# An antibody Fv against a ferredoxin from Enterobacterales

The target is a ferredoxin from Enterobacterales. Its site is an almost entirely helical surface that mixes hydrophobic side chains with polar and charged ones.

Target sequence: MNAEFNDCIALCYRCATACDHCAAACLLDADASEMSVCISLNQQCAALCRVTAQLLAAQSELSEQLCTITSMACQLADWECQKHQHPHCQTCAEICLQCADSCMTVGMAE

Starting antibody Fv: VH: QVQLVQSGAEVKKPGSSVKVSCKASGGYLFQLHIHWVRQAPGQGLEWIGRILAVFGLTNYNQKFKGRATITADKSTSTAYMELSSLRSEDTAVYYCARPDADTYGLFKYWGQGTLVTVSS VL: QIQLTQSPSSLSASVGDRVTITCSASSSVNDLYWYQQKPGKAPKAWIYYTDKLESGVPSRFSGSGSGTDYTLTISSLQPEDFATYYCQQNYEGLFTFGGGTKVEIK

Structure prediction before any mutation:
Amino acid sequence: MNAEFNDCIALCYRCATACDHCAAACLLDADASEMSVCISLNQQCAALCRVTAQLLAAQSELSEQLCTITSMACQLADWECQKHQHPHCQTCAEICLQCADSCMTVGMAE
Amino acid sequence: QVQLVQSGAEVKKPGSSVKVSCKASGGYLFQLHIHWVRQAPGQGLEWIGRILAVFGLTNYNQKFKGRATITADKSTSTAYMELSSLRSEDTAVYYCARPDADTYGLFKYWGQGTLVTVSS
Amino acid sequence: QIQLTQSPSSLSASVGDRVTITCSASSSVNDLYWYQQKPGKAPKAWIYYTDKLESGVPSRFSGSGSGTDYTLTISSLQPEDFATYYCQQNYEGLFTFGGGTKVEIK
């Protein structure tokens, strides 16, 4: 398994963890009722990242297409998380950006 | 590495529009955020807006909302900024800039700048 | 949108001087960034996350601050440090720059 795949797998698991933490933390914030889009996008991103890491590790023929979709999910989560001042949102935005770039690189490889 | 190459200098009349392009050099994917920043002669930096090219999502500095339009063409890895109803105070160098993947708030990569001169 | 006010707008200093530039935000921000710009060139990323130096930035530069008040300090000014410095913030996905501080040789 090449270094780009290994790096992408690691980032996907880190991103899933950050997104799950962010979604849970949003429910505890004083403005939790205004965080529903952030929660939803983080949950979607986390789910896609976990599956992507599994398929990359399995060297699935579906990996490239799924990486493209997951990159898009990470970009939406990043855009949404950037809008919020909470530390968990800022952390999530950073890792989502990194994961989106890594997934796009793998998904566009020839 | 990542390079942003902008279109050449332009001279425009008041009331017209200008469209500046910004292309990622070397085929690097234009997948994250592209920002536009301008600088009038002898003045400071002014953020115009940004685009998330994959979804065409934009937001703008309120000062430019209604006059600036930022678009992107993913197939050519090119972003565009169009500014309408030009005035003499729009004379500036226009930059495109991109954040690092690690640090979304930091403009690490800058284009070379495009001078737009508005004069009658 | 958050406004950033840099002070001073310009200063004259000698090689070896300690220089401090301030950046004041109209309301609290999470992170502050600094850029160095020389005439005729695009800005260069200099300091990120308030106090972290970009690769290649000399250790005589430092950043500090929180909330609304931030500083960039040059402990011993060198000839290559004469430039204009800008602060920048990105709170809630809206980006603004300070007005700049021009550091001139005297």

All structures and outcomes here come from computation, so they are plausible predictions that no measurement has confirmed. Residues are numbered sequentially along each chain, without an antibody numbering scheme, and antibody residues are marked heavy or light. Each step makes one or two replacements in the incumbent, the best design so far, and is compared with it.

## The heavy chain along target Met72 to Gln82

Step 1 combines heavy Gln31Leu with heavy Arg50Phe, and the result is a large predicted loss. In the incumbent, heavy Gln31 has no steady target contact, while heavy Arg50, in CDR-H2, lies against target Trp79 and hydrogen-bonds to target Gln82. Arginine suits this spot because its flat guanidinium group can both cover a ring and donate hydrogen bonds. Phenylalanine can do only the first. That may explain the loss, but the variant cannot be placed reliably on the target, so its contacts are unknown.

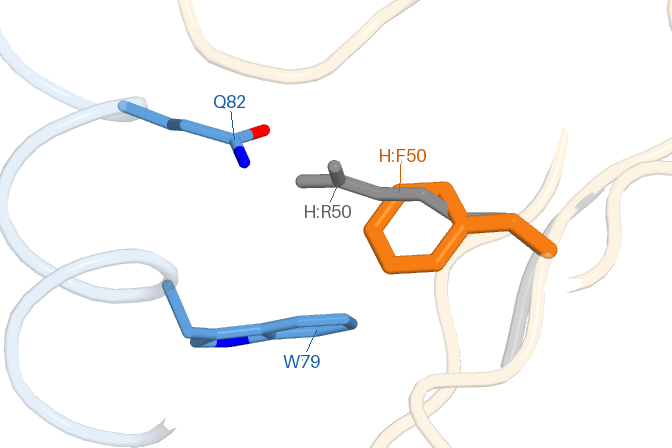
Heavy Arg50Phe is laid onto the incumbent's pose, with the old side chain gray, the new one orange, and target Trp79 and Gln82 blue. Here and below, any dashes link polar atoms that lie close in one sampled model; only those that persist from model to model count as bonds in the text.

Step 2 makes heavy Val54Leu and light Tyr91Arg, and the ranking is about unchanged. Leucine at heavy 54 rests against target Met72 as valine does, and either side chain at light 91 only grazes target Gln85. Elsewhere, heavy Leu29 loses contact with target Met108, and heavy Tyr104 with target Glu94, at no evident net cost. The incumbent stays.

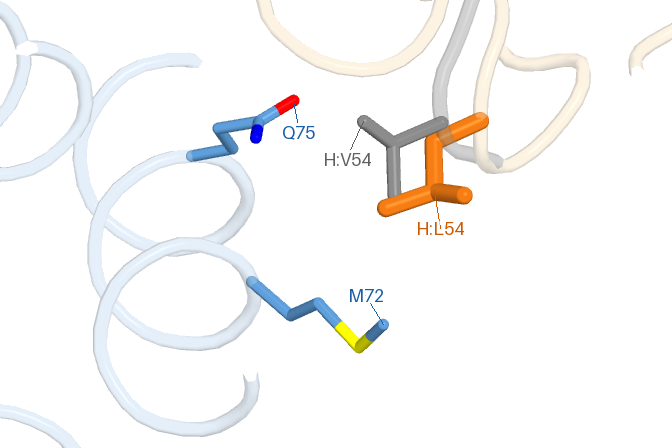
Heavy Val54Leu is shown with target Met72 and Gln75.

Step 3, heavy Gln31Tyr with heavy Phe55Met, ranks far worse. Heavy Phe55 covers target Met72 and Leu76, a hydrophobic pair about one helical turn apart. A flexible methionine may cover them less well than a rigid ring, or tyrosine may be too bulky at heavy 31. With no dependable model of the new complex, both readings remain open.

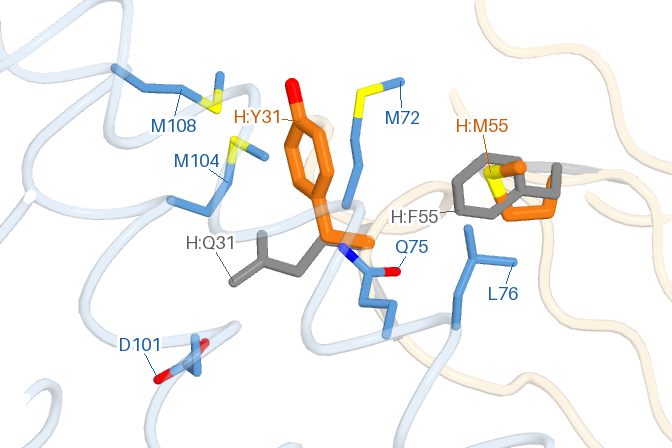
Heavy Gln31Tyr and Phe55Met appear with target Met72, Gln75, Leu76, Asp101, Met104 and Met108.

Step 4 pairs heavy His33Glu with light Asn30Ser, and predicted affinity holds about level. The histidine's contact with target Trp79 goes, and the glutamate sits near the like charge of target Asp78. Heavy Asp102 also comes close to target Asp101. Light 30 gives up a faint contact with target Gln90, and heavy Leu29 leaves target Met108. These changes look unhelpful, so they do not explain the level result. Neither replacement is kept.

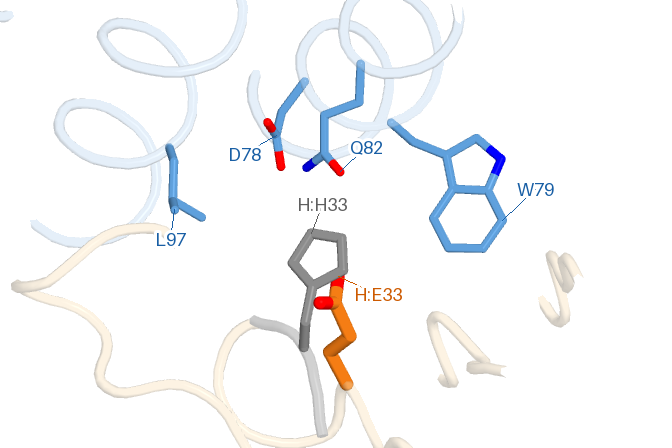
Heavy His33Glu is drawn among target Asp78, Trp79, Gln82 and Leu97.

Step 5 introduces heavy Tyr28Met and heavy Arg50Tyr, a pair computed to be strongly unfavorable. Both original side chains make hydrogen bonds, heavy Tyr28 to target Asp101 and heavy Arg50 to target Gln82. Methionine has no donor to offer the carboxylate, and tyrosine differs from arginine in shape and charge. Losing those bonds is a plausible cause, although the variant's binding position is unresolved.

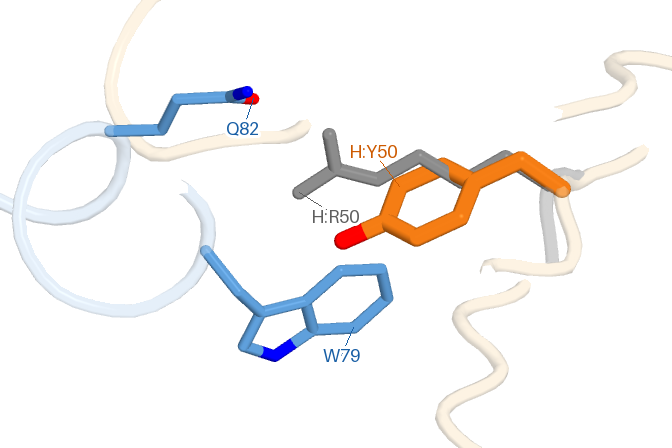
Heavy Arg50Tyr is superimposed on the incumbent's pose beside target Trp79 and Gln82.

## CDR-H1 between target Gln75 and Asp101

Step 6 makes heavy Leu32Phe and heavy His33Glu, giving a predicted gain. Heavy Leu32 touches target Gln75 and Leu97, whereas the larger phenylalanine spans target Leu97 and Asp101. Heavy Glu33 is again near target Asp78, but here it also lies against target Trp79 and hydrogen-bonds to target Gln82. Heavy Tyr104 gains a bond to the same glutamine, while heavy Leu29 loses target Met108.

The added bonds may outweigh the repulsion between the acids. Since the same glutamate brings no gain in step 4, its surroundings seem to matter, but neither replacement is tested alone. Both enter the new incumbent.

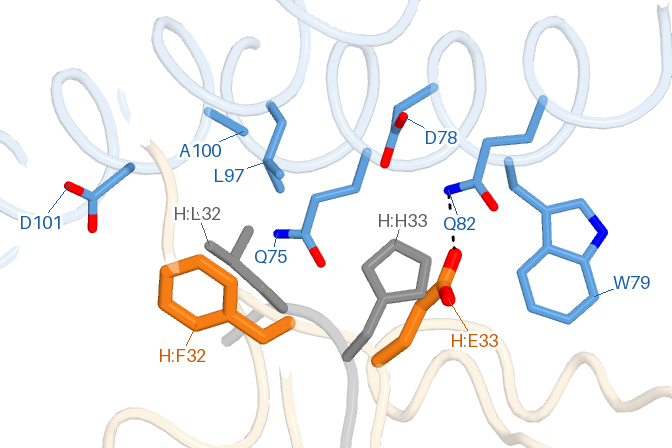
Heavy Leu32Phe and His33Glu are shown with target Gln75, Asp78, Trp79, Gln82, Leu97 and Asp101.

Step 7, heavy Phe30Ser with heavy Phe32Tyr, ranks about the same. Heavy 30 bonds to target Gln75 through its backbone, which serine does too. At heavy 32, tyrosine trades packing against target Leu97 and Asp101 for a hydrogen bond to that aspartate, and heavy Gln31 gains a bond to target Thr105. The exchange appears roughly even, and the incumbent keeps both phenylalanines.

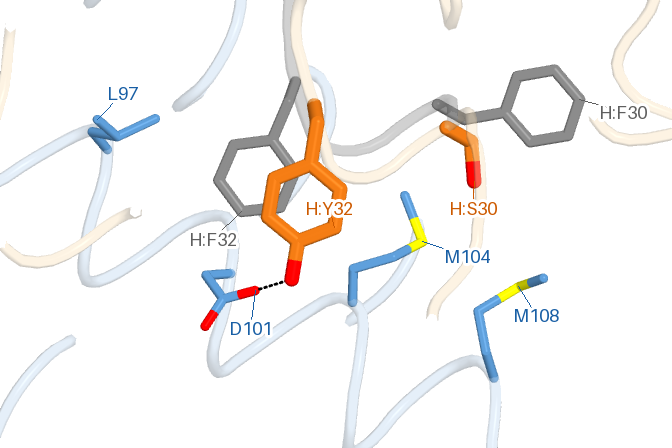
Heavy Phe30Ser and Phe32Tyr appear with target Leu97, Asp101, Met104 and Met108.

## CDR-H3 and the light chain

In step 8, heavy Arg50Phe accompanies heavy Tyr104Leu, and predicted affinity falls steeply. In the incumbent, both residues hydrogen-bond to target Gln82, and heavy Tyr104 also presses against that glutamine and target Glu94. Neither new side chain can form such a bond, so the glutamine probably loses two partners at once. No trustworthy pose is available to confirm this.

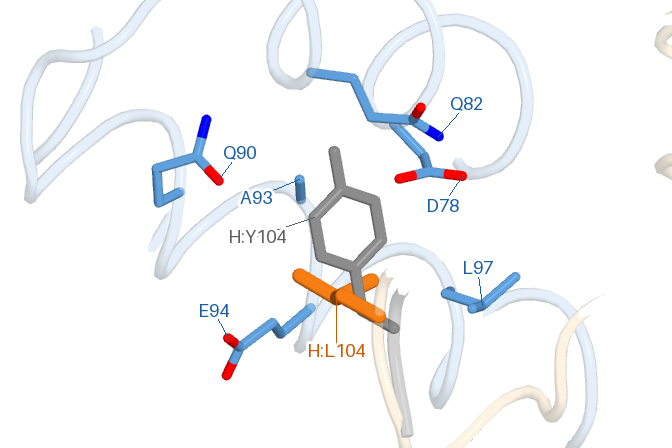
Heavy Tyr104Leu is overlaid on the incumbent's pose with target Asp78, Gln82, Gln90, Ala93, Glu94 and Leu97.

Step 9 brings heavy Ala101Trp and light Asn30Thr, which together are expected to hurt badly. The small heavy Ala101 sits directly against target Asp101, while light Asn30 only brushes target Gln85 and Gln90. An indole may not fit where a methyl group does. This remains an inference, because two positions change and the variant's placement is uncertain.

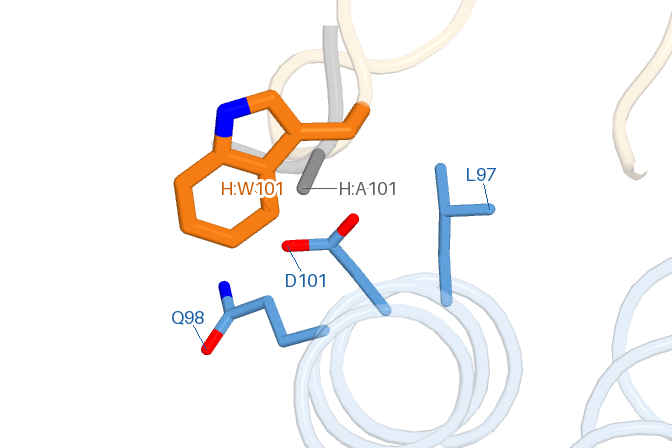
Heavy Ala101Trp is drawn with target Leu97, Gln98 and Asp101.

Step 10 makes the single replacement light Phe95Tyr, and predicted affinity rises sharply. This CDR-L3 residue makes only marginal contact with target Gln82, both before and after. Meanwhile, heavy Tyr104 shifts its packing from target Gln82 to Asp78. The gain belongs to one added hydroxyl, which may suit the polar surroundings of the glutamine, though the contacts do not explain so large an effect. Light Tyr95 is carried forward.

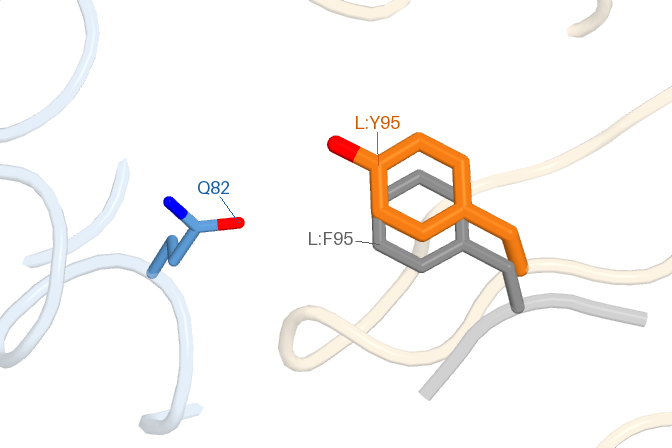
Light Phe95Tyr is shown beside target Gln82.

## CDR-H2 and its neighbors around target Trp79

Step 11 combines heavy Phe30His with heavy Arg50Leu and ranks far worse. The new complex has no well-defined arrangement. In the incumbent, heavy 30 bonds to target Gln75 through its backbone, and step 7 suggests some freedom in its side chain. Suspicion therefore falls more on heavy 50, where arginine contacts target Trp79 and Gln82. Leucine is shorter and cannot supply the hydrogen bond to the glutamine.

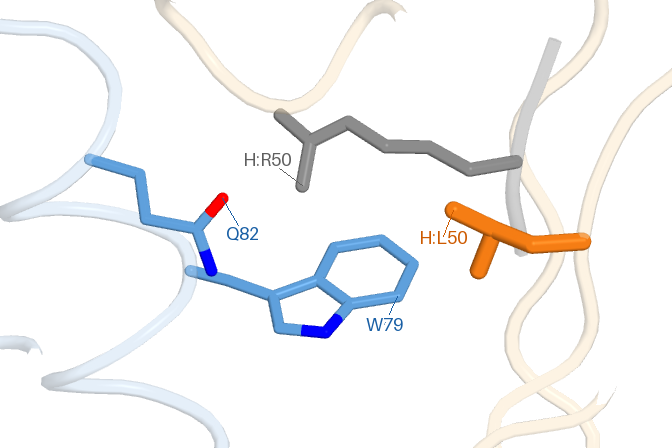
Heavy Arg50Leu appears with target Trp79 and Gln82.

Step 12 makes heavy Glu33Asp and heavy Leu52Tyr, with a large predicted loss. Heavy Glu33 reaches target Trp79 and Gln82, and heavy Leu52 fits against target Gln75 and Trp79. Aspartate keeps the negative charge but is one carbon shorter, so it might retain the repulsion from target Asp78 while missing the glutamine. Tyrosine might crowd the tryptophan. The modelled pose is too doubtful to distinguish these causes.

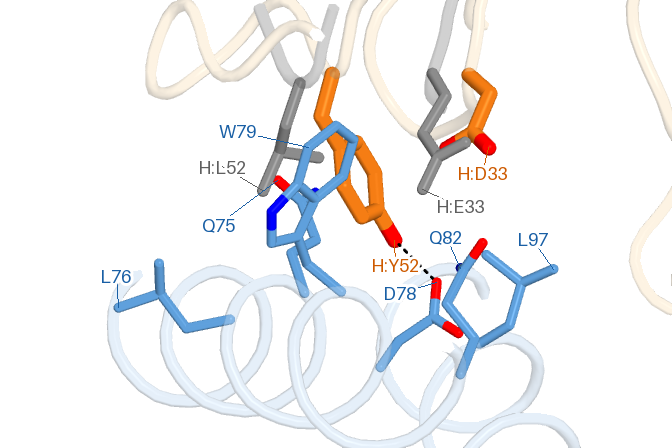
Heavy Glu33Asp and Leu52Tyr are drawn among target Gln75, Leu76, Asp78, Trp79, Gln82 and Leu97.

## The surface around target Ala93 and the rim of the site

Step 13, heavy Phe55Ile with heavy Tyr104Asn, is computed to be highly unfavorable. Isoleucine keeps contact with target Leu76 but loses Met72. In the incumbent, heavy Tyr104 hydrogen-bonds to target Asp78 and Gln82 and lies across target Asp78, Ala93, Glu94 and Leu97. Asparagine retains only the bond to Asp78 and the contact with Leu97. Reduced coverage at both positions probably explains the loss, despite a new contact between heavy Val54 and target Gln75.

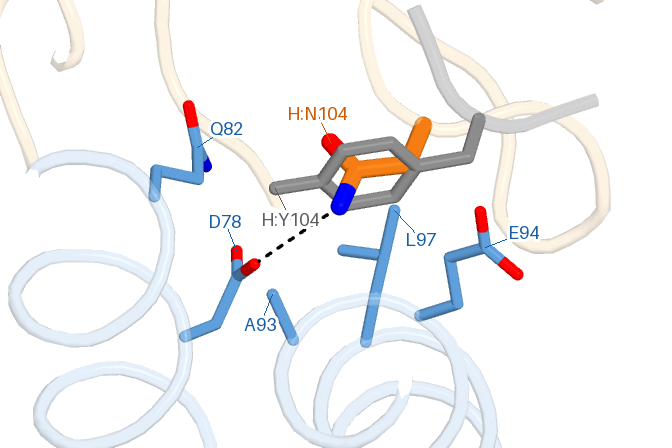
Heavy Tyr104Asn is shown with target Asp78, Gln82, Ala93, Glu94 and Leu97.

Step 14 pairs heavy Tyr28Ser with light Asn90Leu, and the design ranks better. Heavy Tyr28 by now rests on target Met108, whereas serine makes no steady contact. Light Asn90 has no stable target partner, and leucine just reaches target Gln82. Light Tyr91 also loses a hydrogen bond to target Gln85. These contacts do not account for the gain, and neither replacement can claim it alone. Both join the incumbent.

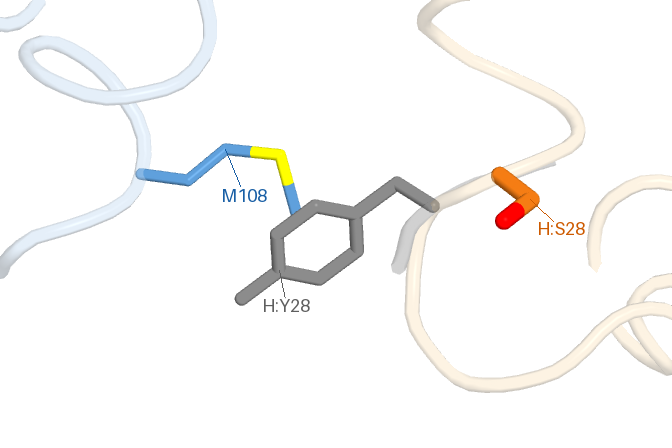
Heavy Tyr28Ser appears beside target Met108.

Step 15 makes heavy Ala101Ser and heavy Tyr104Phe, and predicted affinity falls a long way. Serine still touches target Asp101. Phenylalanine contacts target Gln82, Gln90, Ala93 and Glu94, but the tyrosine's bonds to target Asp78 and Gln82 are gone. Heavy Phe32 also loses target Leu97 and Asp101, and light Glu92 loses target Lys83. New hydrogen bonds, from light Asn30 to the backbone of target Gln85 and from light Tyr49 to target Glu94, do not compensate. The missing hydroxyl is the likelier cause, though the serine may contribute. The incumbent stands.

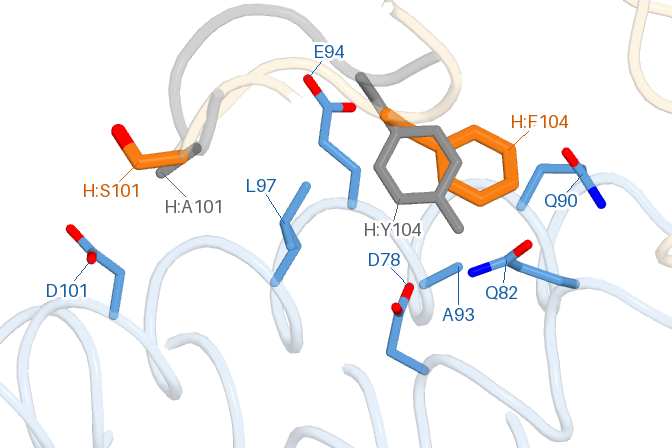
Heavy Ala101Ser and Tyr104Phe are drawn with target Asp78, Gln82, Gln90, Ala93, Glu94, Leu97 and Asp101.

## The whole interface

The best design overall comes from step 14 and ranks far better than the start. It carries heavy Tyr28Ser, Leu32Phe and His33Glu, with light Asn90Leu and Phe95Tyr.

Final sequence: VH: QVQLVQSGAEVKKPGSSVKVSCKASGGSLFQFEIHWVRQAPGQGLEWIGRILAVFGLTNYNQKFKGRATITADKSTSTAYMELSSLRSEDTAVYYCARPDADTYGLFKYWGQGTLVTVSS VL: QIQLTQSPSSLSASVGDRVTITCSASSSVNDLYWYQQKPGKAPKAWIYYTDKLESGVPSRFSGSGSGTDYTLTISSLQPEDFATYYCQQLYEGLYTFGGGTKVEIK

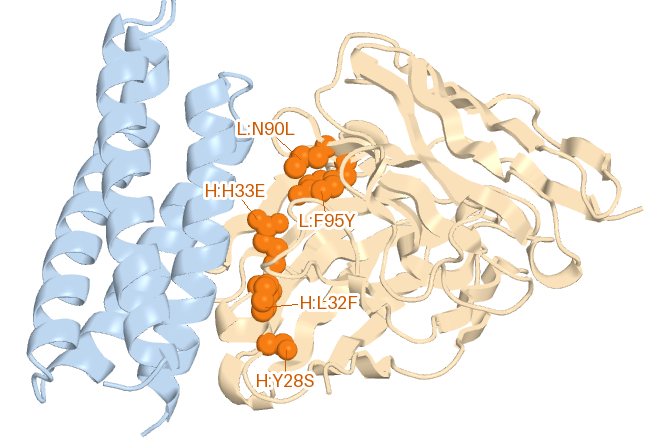
The final complex shows the target in pale blue and the antibody in pale orange, with side chains that differ from the start as orange spheres.

The predictions favor a binder that surrounds target Gln82 with hydrogen-bonding partners. In the final model these are heavy Glu33, Arg50 and Tyr104, the backbone of light Gly93, and light Tyr95, which now forms a bond of its own. Tyrosine at light 95 is the only preference isolated by a single replacement. Arginine at heavy 50 and tyrosine at heavy 104 also appear worth keeping, since every variant lacking either ranks far worse, although each carries a second change.

Around this polar center, the predictions favor close packing: heavy Leu52 and Leu57 on target Trp79, heavy Phe55 over target Met72 and Leu76, an aromatic ring at heavy 32, and a small alanine at heavy 101 against target Asp101. Heavy 30, heavy 54 and light 91 show some tolerance, and heavy 28 need not be large.

The predictions disfavor designs that strip hydrogen-bonding groups from heavy 50 or 104, shorten heavy Glu33, remove the ring at heavy 55, or add bulk at heavy 52 or 101. Each of these cautions rests on paired replacements.